Q: What chemical problem does this site on the Brevundimonas phage tail assembly protein pose?

A: Its helices mix greasy side chains with small alanines and glycines, and charged residues lie among and around them. A binder has to cover the nonpolar surface without burying polar groups unpaired. All structures and outcomes here are computed, not measured.

Q: The target sequence is: MSDTELQSGDDEAPAFERGVDDNGRAWVKVPLQRPLQRADNKYDHVIVRAPLGSDYQGTSLSAIHQADYNALCVVIPRITEPVIHKQDLQRMPSDDLAMISGEVVAFLYTRAQRRQLGLTE

The starting antibody Fv is: VH: QVQLVQSGAEVKKPGASVKVSCKASGYTFTDYLIGWFRQAPGQGLEWIGDILRLLDIENYNEIFKGKATMTADTSTNTAYMELSSLRSEDTAVYYCSRHWFFRPPDYWGQGTLVTVSS VL: DIQMTQRPDSLSASVGDRVTMSCKSSQSLYSSFLRVYLLTWYQQKPGQPPKLLIYWASRRASGVPDRFSGSGSGTDFTFTISSLQPEDIATYYCQNYNIISITFGQGTKVEIK

Predicted structure:
Amino acid sequence: MSDTELQSGDDEAPAFERGVDDNGRAWVKVPLQRPLQRADNKYDHVIVRAPLGSDYQGTSLSAIHQADYNALCVVIPRITEPVIHKQDLQRMPSDDLAMISGEVVAFLYTRAQRRQLGLTE
Amino acid sequence: QVQLVQSGAEVKKPGASVKVSCKASGYTFTDYLIGWFRQAPGQGLEWIGDILRLLDIENYNEIFKGKATMTADTSTNTAYMELSSLRSEDTAVYYCSRHWFFRPPDYWGQGTLVTVSS
Amino acid sequence: DIQMTQRPDSLSASVGDRVTMSCKSSQSLYSSFLRVYLLTWYQQKPGQPPKLLIYWASRRASGVPDRFSGSGSGTDFTFTISSLQPEDIATYYCQNYNIISITFGQGTKVEIK
Repeated sequence: MSDTELQSGDDEAPAFERGVDDNGRAWVKVPLQRPLQRADNKYDHVIVRAPLGSDYQGTSLSAIHQADYNALCVVIPRITEPVIHKQDLQRMPSDDLAMISGEVVAFLYTRAQRRQLGLTE
Repeated sequence: QVQLVQSGAEVKKPGASVKVSCKASGYTFTDYLIGWFRQAPGQGLEWIGDILRLLDIENYNEIFKGKATMTADTSTNTAYMELSSLRSEDTAVYYCSRHWFFRPPDYWGQGTLVTVSS
Repeated sequence: DIQMTQRPDSLSASVGDRVTMSCKSSQSLYSSFLRVYLLTWYQQKPGQPPKLLIYWASRRASGVPDRFSGSGSGTDFTFTISSLQPEDIATYYCQNYNIISITFGQGTKVEIK
């Protein structure tokens, strides 16, 4: 196999799986460095869905853009599967927090998201 | 292995434009931003902007708005950066890089020298 | 924009010496959500692109030797080479890494006596 499969540098990051569900809502599958434990299940990934306008209620787009603690703690539980609760975020490694919050911020920049929220350039 | 290969050096006259390419391989091109930077001779690095076409993301440093235009072709895994109305102050090595939000550039292209002289 | 100031502009040291340099930002680089400082250190050798050494102030990138380390908090950051090697001749840059705005220090040039 190629040198890339023999760990040639930064950890082998799996490709993120992305898609659109039957309702036209974008999603991304985010691998976790530390699996999320739920009762009978252990999740090594989480699905992050494009926020709907109502998912931002109680916070601001500017705050999410800046990775504000309170704003992300409000939005992330609303758009993740399995649900990532605030208490999960409090114990989550910084690597996982960065990946999840990066995808949330990326949705703010997408043209489809801006159209859905009534934002135009 | 992640690799970013840029187009060759360019010599331009003031007022012309230049288009630099950056071909990515060894990773899923659409999973990361491509960032553009420049470094004038003997100077530090300056961020121009970043792009991810799949998600329709383009961010420009304010001082390069109207000056730089970034595009990308996902079928060839190639990003492009065009500078218009070149001046001698635009003489620099131009770099592309791969990064993500909150994760700094981890792989860089080899650089493209653009020389602007009359 | 966040301004980044490096000290010294240049230094000269012997092989085996401990080398330190500083980077000061005009405002805090702390992310309370990520619980890290968004500060990066690069090495750049003549004619080469920058090479990532340290991110989030103190995390070594994969494959980076143990002699390279970063520390600091708030607005004041330090990069250390614990035992200078001949191949460490380079200019070292600090970088504020914000999602919208990216700024670099002016660099610290390291030479061998």

How do they meet?

A: Numbering runs sequentially along each chain; H: marks the heavy chain, L: the light, and target residues have no prefix. H:Trp100, H:Phe101 and H:Phe102 lie against the helix around Gly102, while L:Phe33 sits among nonpolar residues near Leu72. This is our initial working design.

Q: Do L:Phe33Leu and L:Ser62Asp together favour binding or disfavour it?

A: They disfavour it, the prediction says. L:Phe33 touches Tyr69, Leu72, Ile76, Leu89, Leu97 and Ser101, whereas leucine reaches only Tyr69 and Leu72. L:Asp62 also loses the serine's contact with Asp10. An underfilled pocket is a plausible cause, though either mutation could contribute.

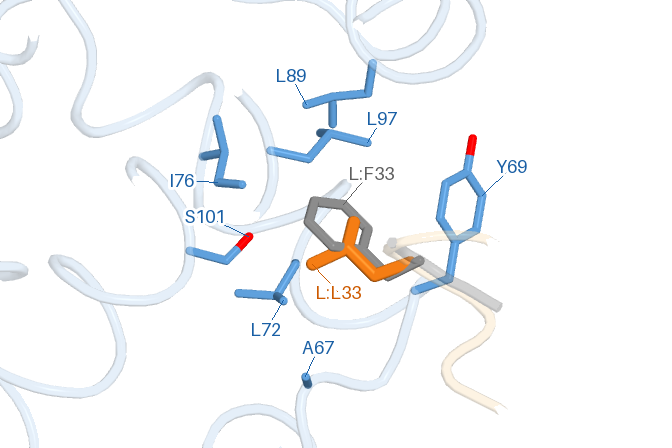
L:Phe33Leu near Tyr69, Leu72 and Leu97, with the old side chain gray, the new one orange and target residues blue. Dashes in these pictures mark polar contacts in a single prediction; the text goes by what most predictions agree on, which may be fewer bonds.

Q: Is the H:Phe102Tyr variant a stronger or weaker binder than the working design?

A: Neither; it is predicted to be about on par. Both rings in this CDR-H3 position rest on Ala67, Ser101, Gly102 and Val105. The added hydroxyl finds no steady partner, and phenylalanine stays.

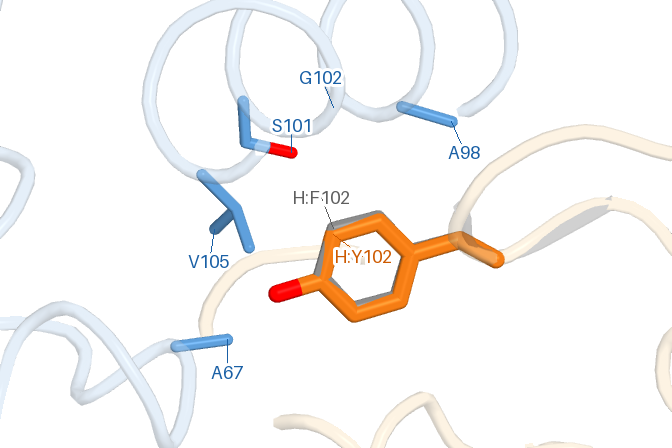
H:Phe102Tyr with Ala67, Ser101, Gly102 and Val105.

Q: Compare H:Thr30Arg with the working design: which binds more tightly?

A: They look equivalent in the model. Neither side chain at this CDR-H1 position holds a target contact, so the charge has little to act on. H:Trp100 slips off Glu103 without evident cost.

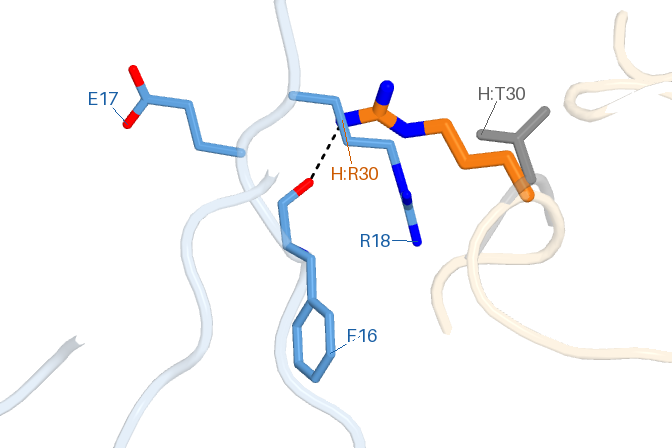
H:Thr30Arg with Phe16, Glu17 and Arg18.

Q: What is your best estimate for H:Thr28Tyr: does it strengthen, weaken or preserve binding?

A: It preserves it, by this estimate. Threonine only grazes Ala15; tyrosine lies along Ala13, Pro14 and Ala15, and the binder shifts. Covering this loop may be worth little if the loop is flexible. Threonine stays.

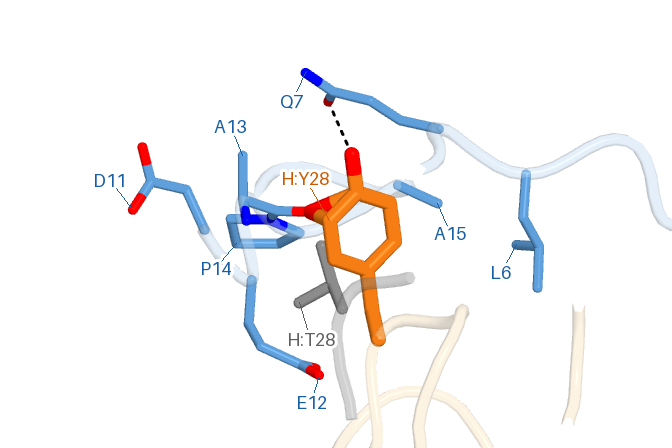
H:Thr28Tyr with Ala13, Pro14 and Ala15.

Q: Do H:Leu55Ile and H:Trp100Tyr improve affinity?

A: Yes, predicted affinity improves. In CDR-H2, leucine merely brushes Arg18 and Thr110, while isoleucine settles on Ala106 and Thr110. Tryptophan leans on Glu103 and Ala106; tyrosine instead meets Phe16, Met99 and Gly102 and hydrogen-bonds to Glu103's side chain and backbone. H:Asp56, H:Ile57 and H:Asn59 give up some packing. Pairing a ring with polar bonds plausibly helps, but the credit cannot be divided. Both mutations enter the working design.

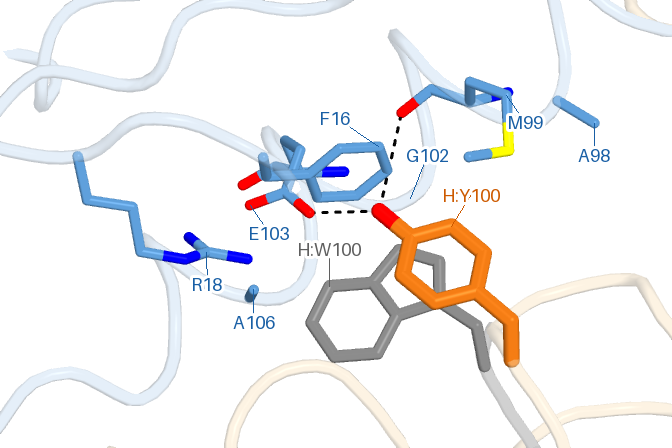
H:Trp100Tyr with Phe16, Met99, Gly102, Glu103 and Ala106.

Q: How should the variant with H:Phe101Leu and L:Leu34Phe rank against the working design?

A: Far below it in predicted binding. The binder moves, and H:Leu101 leaves Gly102, touching Val105, Ala106, Tyr109 and Leu117. In CDR-L1, L:Leu34 has a backbone hydrogen bond to Ser94 and fits against Leu97 and Ala98; phenylalanine loses these and ends up by Glu12 and Ala13. Its ring may be too bulky there, or the helix may need the flat face of H:Phe101.

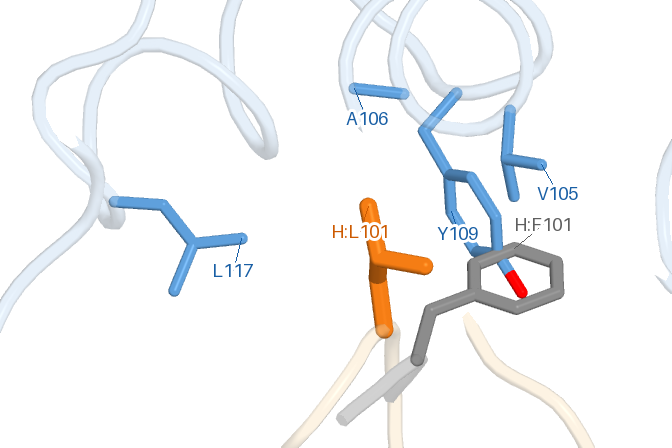
H:Phe101Leu with Val105, Ala106, Tyr109 and Leu117, the old binder laid onto the new pose.

Q: Does L:Val36Thr favour binding or disfavour it?

A: The model disfavours it. Valine only skims Ser94, threonine makes no lasting contact, and H:Phe102 comes off Ala98. Such small changes hardly explain the drop; perhaps valine supports the shape of CDR-L1.

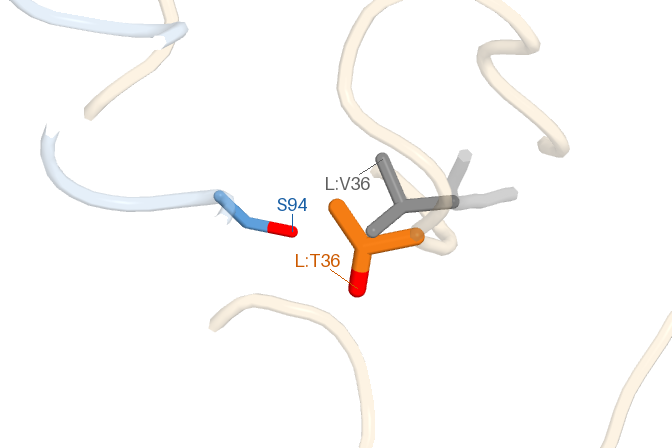
L:Val36Thr with Ser94.

Q: With H:Ile57Leu and L:Ser32Glu, is the binder stronger or weaker?

A: Stronger, as modelled. H:Leu57 rests on Tyr109 just as isoleucine does. L:Ser32 scarcely reaches Tyr69, while the longer glutamate lies against it. That added packing is the visible difference, though neither mutation is tested alone. Both are carried forward.

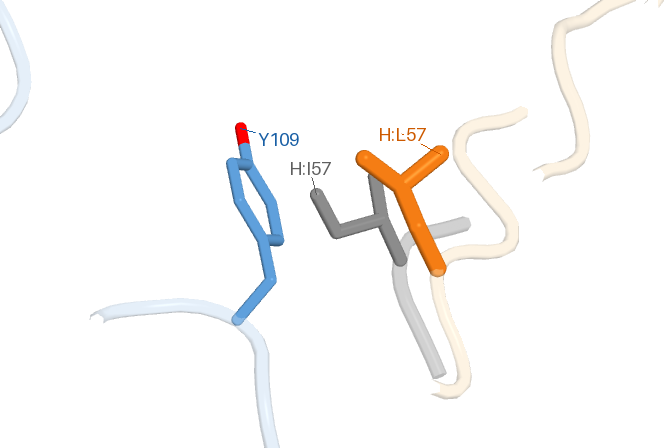
H:Ile57Leu with Tyr109.

Q: Which binds more tightly, the working design or a variant with H:Ile55Leu and H:Phe102Ile?

A: The working design, by a wide predicted margin. Restoring leucine at H:55 keeps Ala106 but loses Tyr109 and Thr110. H:Phe102 spans Ala67, Ala98, Ser101 and Gly102, whereas isoleucine just grazes Ser101, and H:Tyr100 loses its bond to the Glu103 backbone. Since tyrosine is tolerated at H:102, these small target residues may need a broad ring over them, although the H:55 change could share the blame.

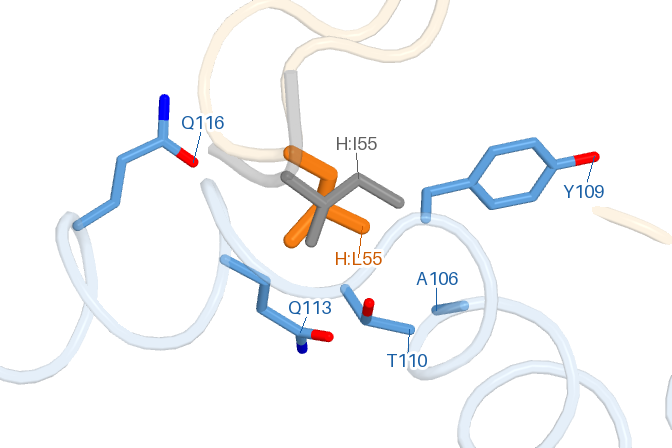
H:Ile55Leu with Ala106, Tyr109 and Thr110.

Q: Would you estimate that L:Glu32Asp and L:Arg35His strengthen, weaken or preserve binding?

A: They weaken it, by this estimate. The shorter aspartate hardly reaches Tyr69. L:Arg35 hydrogen-bonds to the backbone of Leu89 and Met92, but histidine only brushes Tyr69, Ser94 and Leu97. The binder shifts and L:Phe33 leaves Cys73. Both mutations shorten a side chain, so lost reach is a likely cause.

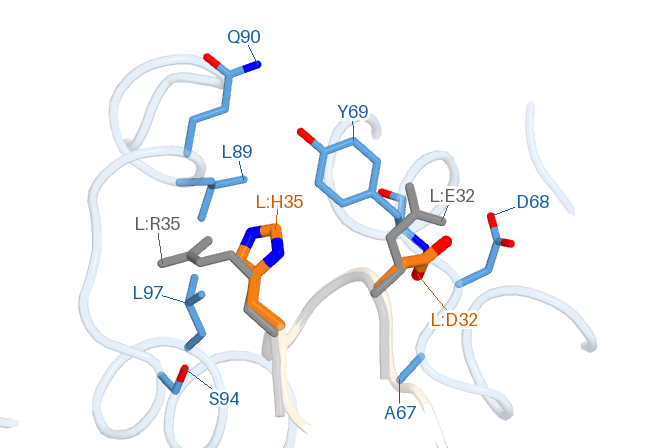
L:Arg35His and L:Glu32Asp with Tyr69, Leu89, Ser94 and Leu97.

Q: Does affinity improve with H:Asp31His and L:Phe33His?

A: No, computed affinity drops sharply. H:Asp31 lies against Phe16, bonds to its backbone and forms a salt bridge with Arg18; histidine trades all that for Ala15. L:His33 keeps Tyr69 and Leu72 and hydrogen-bonds to Ser101, but loses Cys73, Ile76, Leu89 and Leu97. A small polar ring probably suits that greasy pocket poorly, though both sites lose contacts.

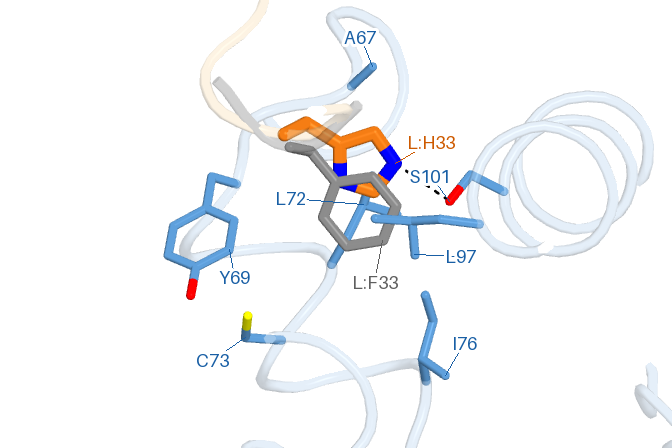
L:Phe33His with Tyr69, Leu72, Ile76, Leu97 and Ser101.

Q: Where does the variant with H:Asp31Gln and H:Arg98Lys rank?

A: Level with the working design, in the prediction. Glutamine gives up the Arg18 salt bridge, but bonds to the backbone of Pro14 and Phe16 and touches Ala15 and Phe16 as the binder shifts. H:Arg98 has no steady target contact, and lysine only skims Glu12 and Ala13. Backbone bonding may compensate for the lost charge pair. Neither mutation is kept.

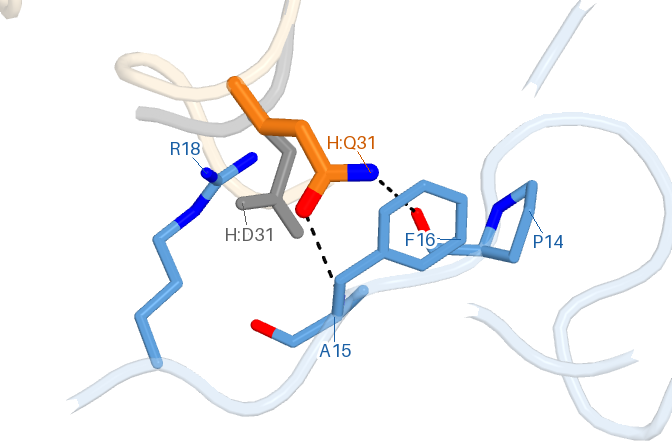
H:Asp31Gln with Pro14, Ala15, Phe16 and Arg18.

Q: Do L:Phe33Ala and L:Leu34Ile favour binding or disfavour it?

A: They are predicted to disfavour it. L:Ile34 retains leucine's contacts with Ser94, Leu97 and Ala98, but alanine only grazes the pocket that L:Phe33 fills. H:Tyr100 also loses its Glu103 backbone bond, and new heavy-chain contacts with Asp10 and Ala13 do not make up the difference. The emptied pocket is the likelier cause.

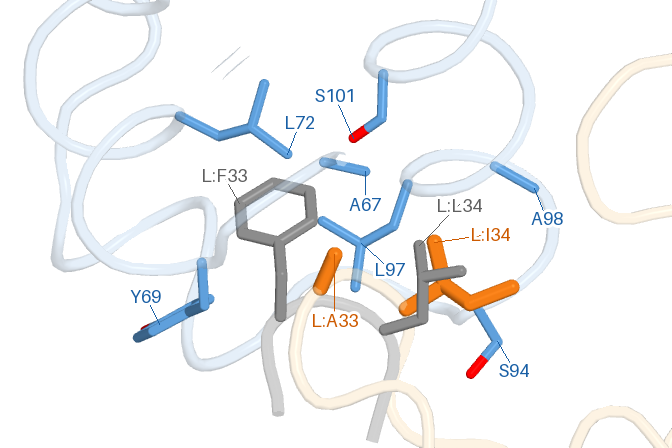
L:Phe33Ala and L:Leu34Ile with Tyr69, Leu72, Ser94, Leu97 and Ala98.

Q: Is the H:Leu54Arg variant stronger or weaker than the working design?

A: Stronger, according to the model. This CDR-H2 leucine barely meets Arg18, whereas arginine lies against it, and H:Phe101 gains contact with Val105. Like charges ordinarily repel, so the contacts do not fully explain the gain. Arginines can stack, and nearby acidic groups might offset the charge. The mutation joins the working design.

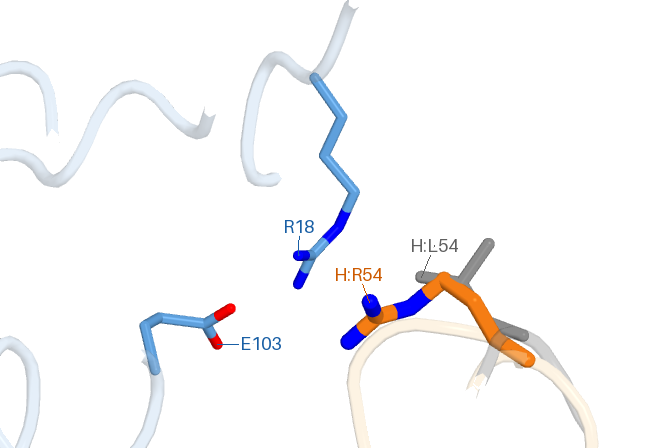
H:Leu54Arg with Arg18 and Glu103.

Q: Which binds more tightly, H:Tyr32Asp or the working design?

A: Neither; the predictions look equivalent. This CDR-H1 tyrosine only brushes Ala13 and Pro14, and aspartate holds no contact. Elsewhere, packing on Phe16 and a bond to Met99 go, while contacts with Glu103, Tyr109 and Arg111 appear, perhaps balancing out. Tyrosine stays.

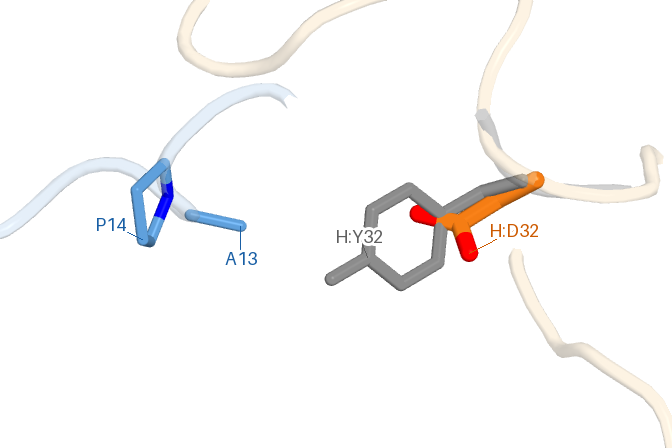
H:Tyr32Asp with Ala13 and Pro14.

Q: What is your estimate of binding with H:Tyr100Ile and L:Arg35Gly?

A: They weaken it, by this estimate. Isoleucine keeps only packing on Met99, losing Phe16, Gly102 and tyrosine's hydrogen bonds to Met99 and Glu103. Glycine forfeits arginine's bonds to Leu89 and Met92. Each removes hydrogen-bonding groups, and their separate costs are unknown.

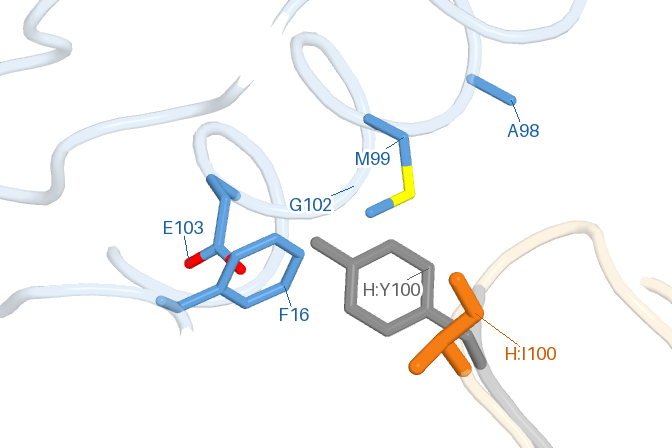
H:Tyr100Ile with Phe16, Met99, Gly102 and Glu103.

Q: Does H:Arg103Asn improve affinity?

A: No, predicted affinity holds steady. The CDR-H3 salt bridge to Asp95 gives way to a faint touch on Ala98. That bridge seems dispensable, perhaps because L:Arg59 also pairs with Asp95. Arginine stays.

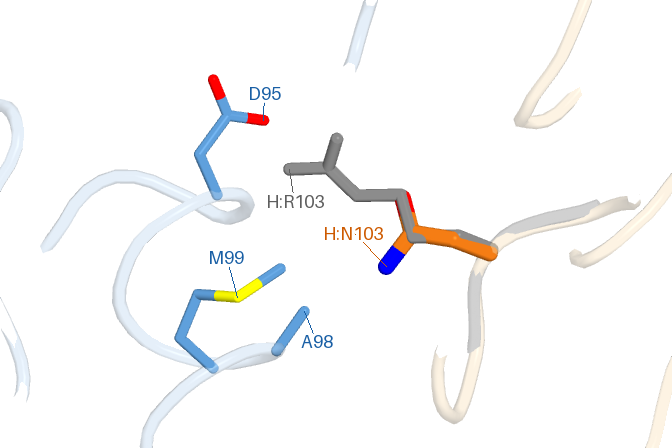
H:Arg103Asn with Asp95, Ala98 and Met99.

Q: Which design comes out best overall?

A: The one carrying H:Leu54Arg, H:Leu55Ile, H:Ile57Leu, H:Trp100Tyr and L:Ser32Glu. It is predicted to bind far better than the start, with a confidently modelled interface.

Its sequence is: VH: QVQLVQSGAEVKKPGASVKVSCKASGYTFTDYLIGWFRQAPGQGLEWIGDILRRIDLENYNEIFKGKATMTADTSTNTAYMELSSLRSEDTAVYYCSRHYFFRPPDYWGQGTLVTVSS VL: DIQMTQRPDSLSASVGDRVTMSCKSSQSLYSEFLRVYLLTWYQQKPGQPPKLLIYWASRRASGVPDRFSGSGSGTDFTFTISSLQPEDIATYYCQNYNIISITFGQGTKVEIK

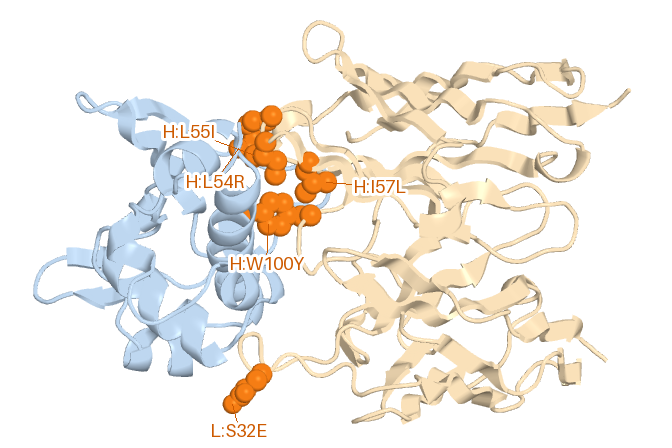
The whole final complex, with the target pale blue, the binder pale orange and side chains that differ from the start as orange spheres.

Q: What does this target want from a binder?

A: The predictions favour large nonpolar rings on its helices: phenylalanine at L:33 in the pocket lined by Leu72, Ile76, Leu89 and Leu97, phenylalanine at H:101, and phenylalanine or tyrosine at H:102 over the small residues around Gly102. They also favour hydrogen bonds beside that packing, from H:Tyr100 to Glu103 and from L:Arg35 to the Leu89 and Met92 backbone.

Around this core, the preferred design has aliphatic side chains at H:55, H:57, L:34 and L:36, a glutamate at L:32 long enough to reach Tyr69, and arginine at H:54. Aspartate or glutamine at H:31 can bond to the Phe16 backbone. Much of this rests on paired mutations, so individual contributions remain uncertain.

The predictions argue against shrinking the core rings, making L:33 polar, shortening L:Arg35, or putting a ring at L:34 or threonine at L:36. The changes at H:28, H:30, H:32 and H:103 make little predicted difference, so an extra loop contact or a salt bridge is no guarantee of a gain.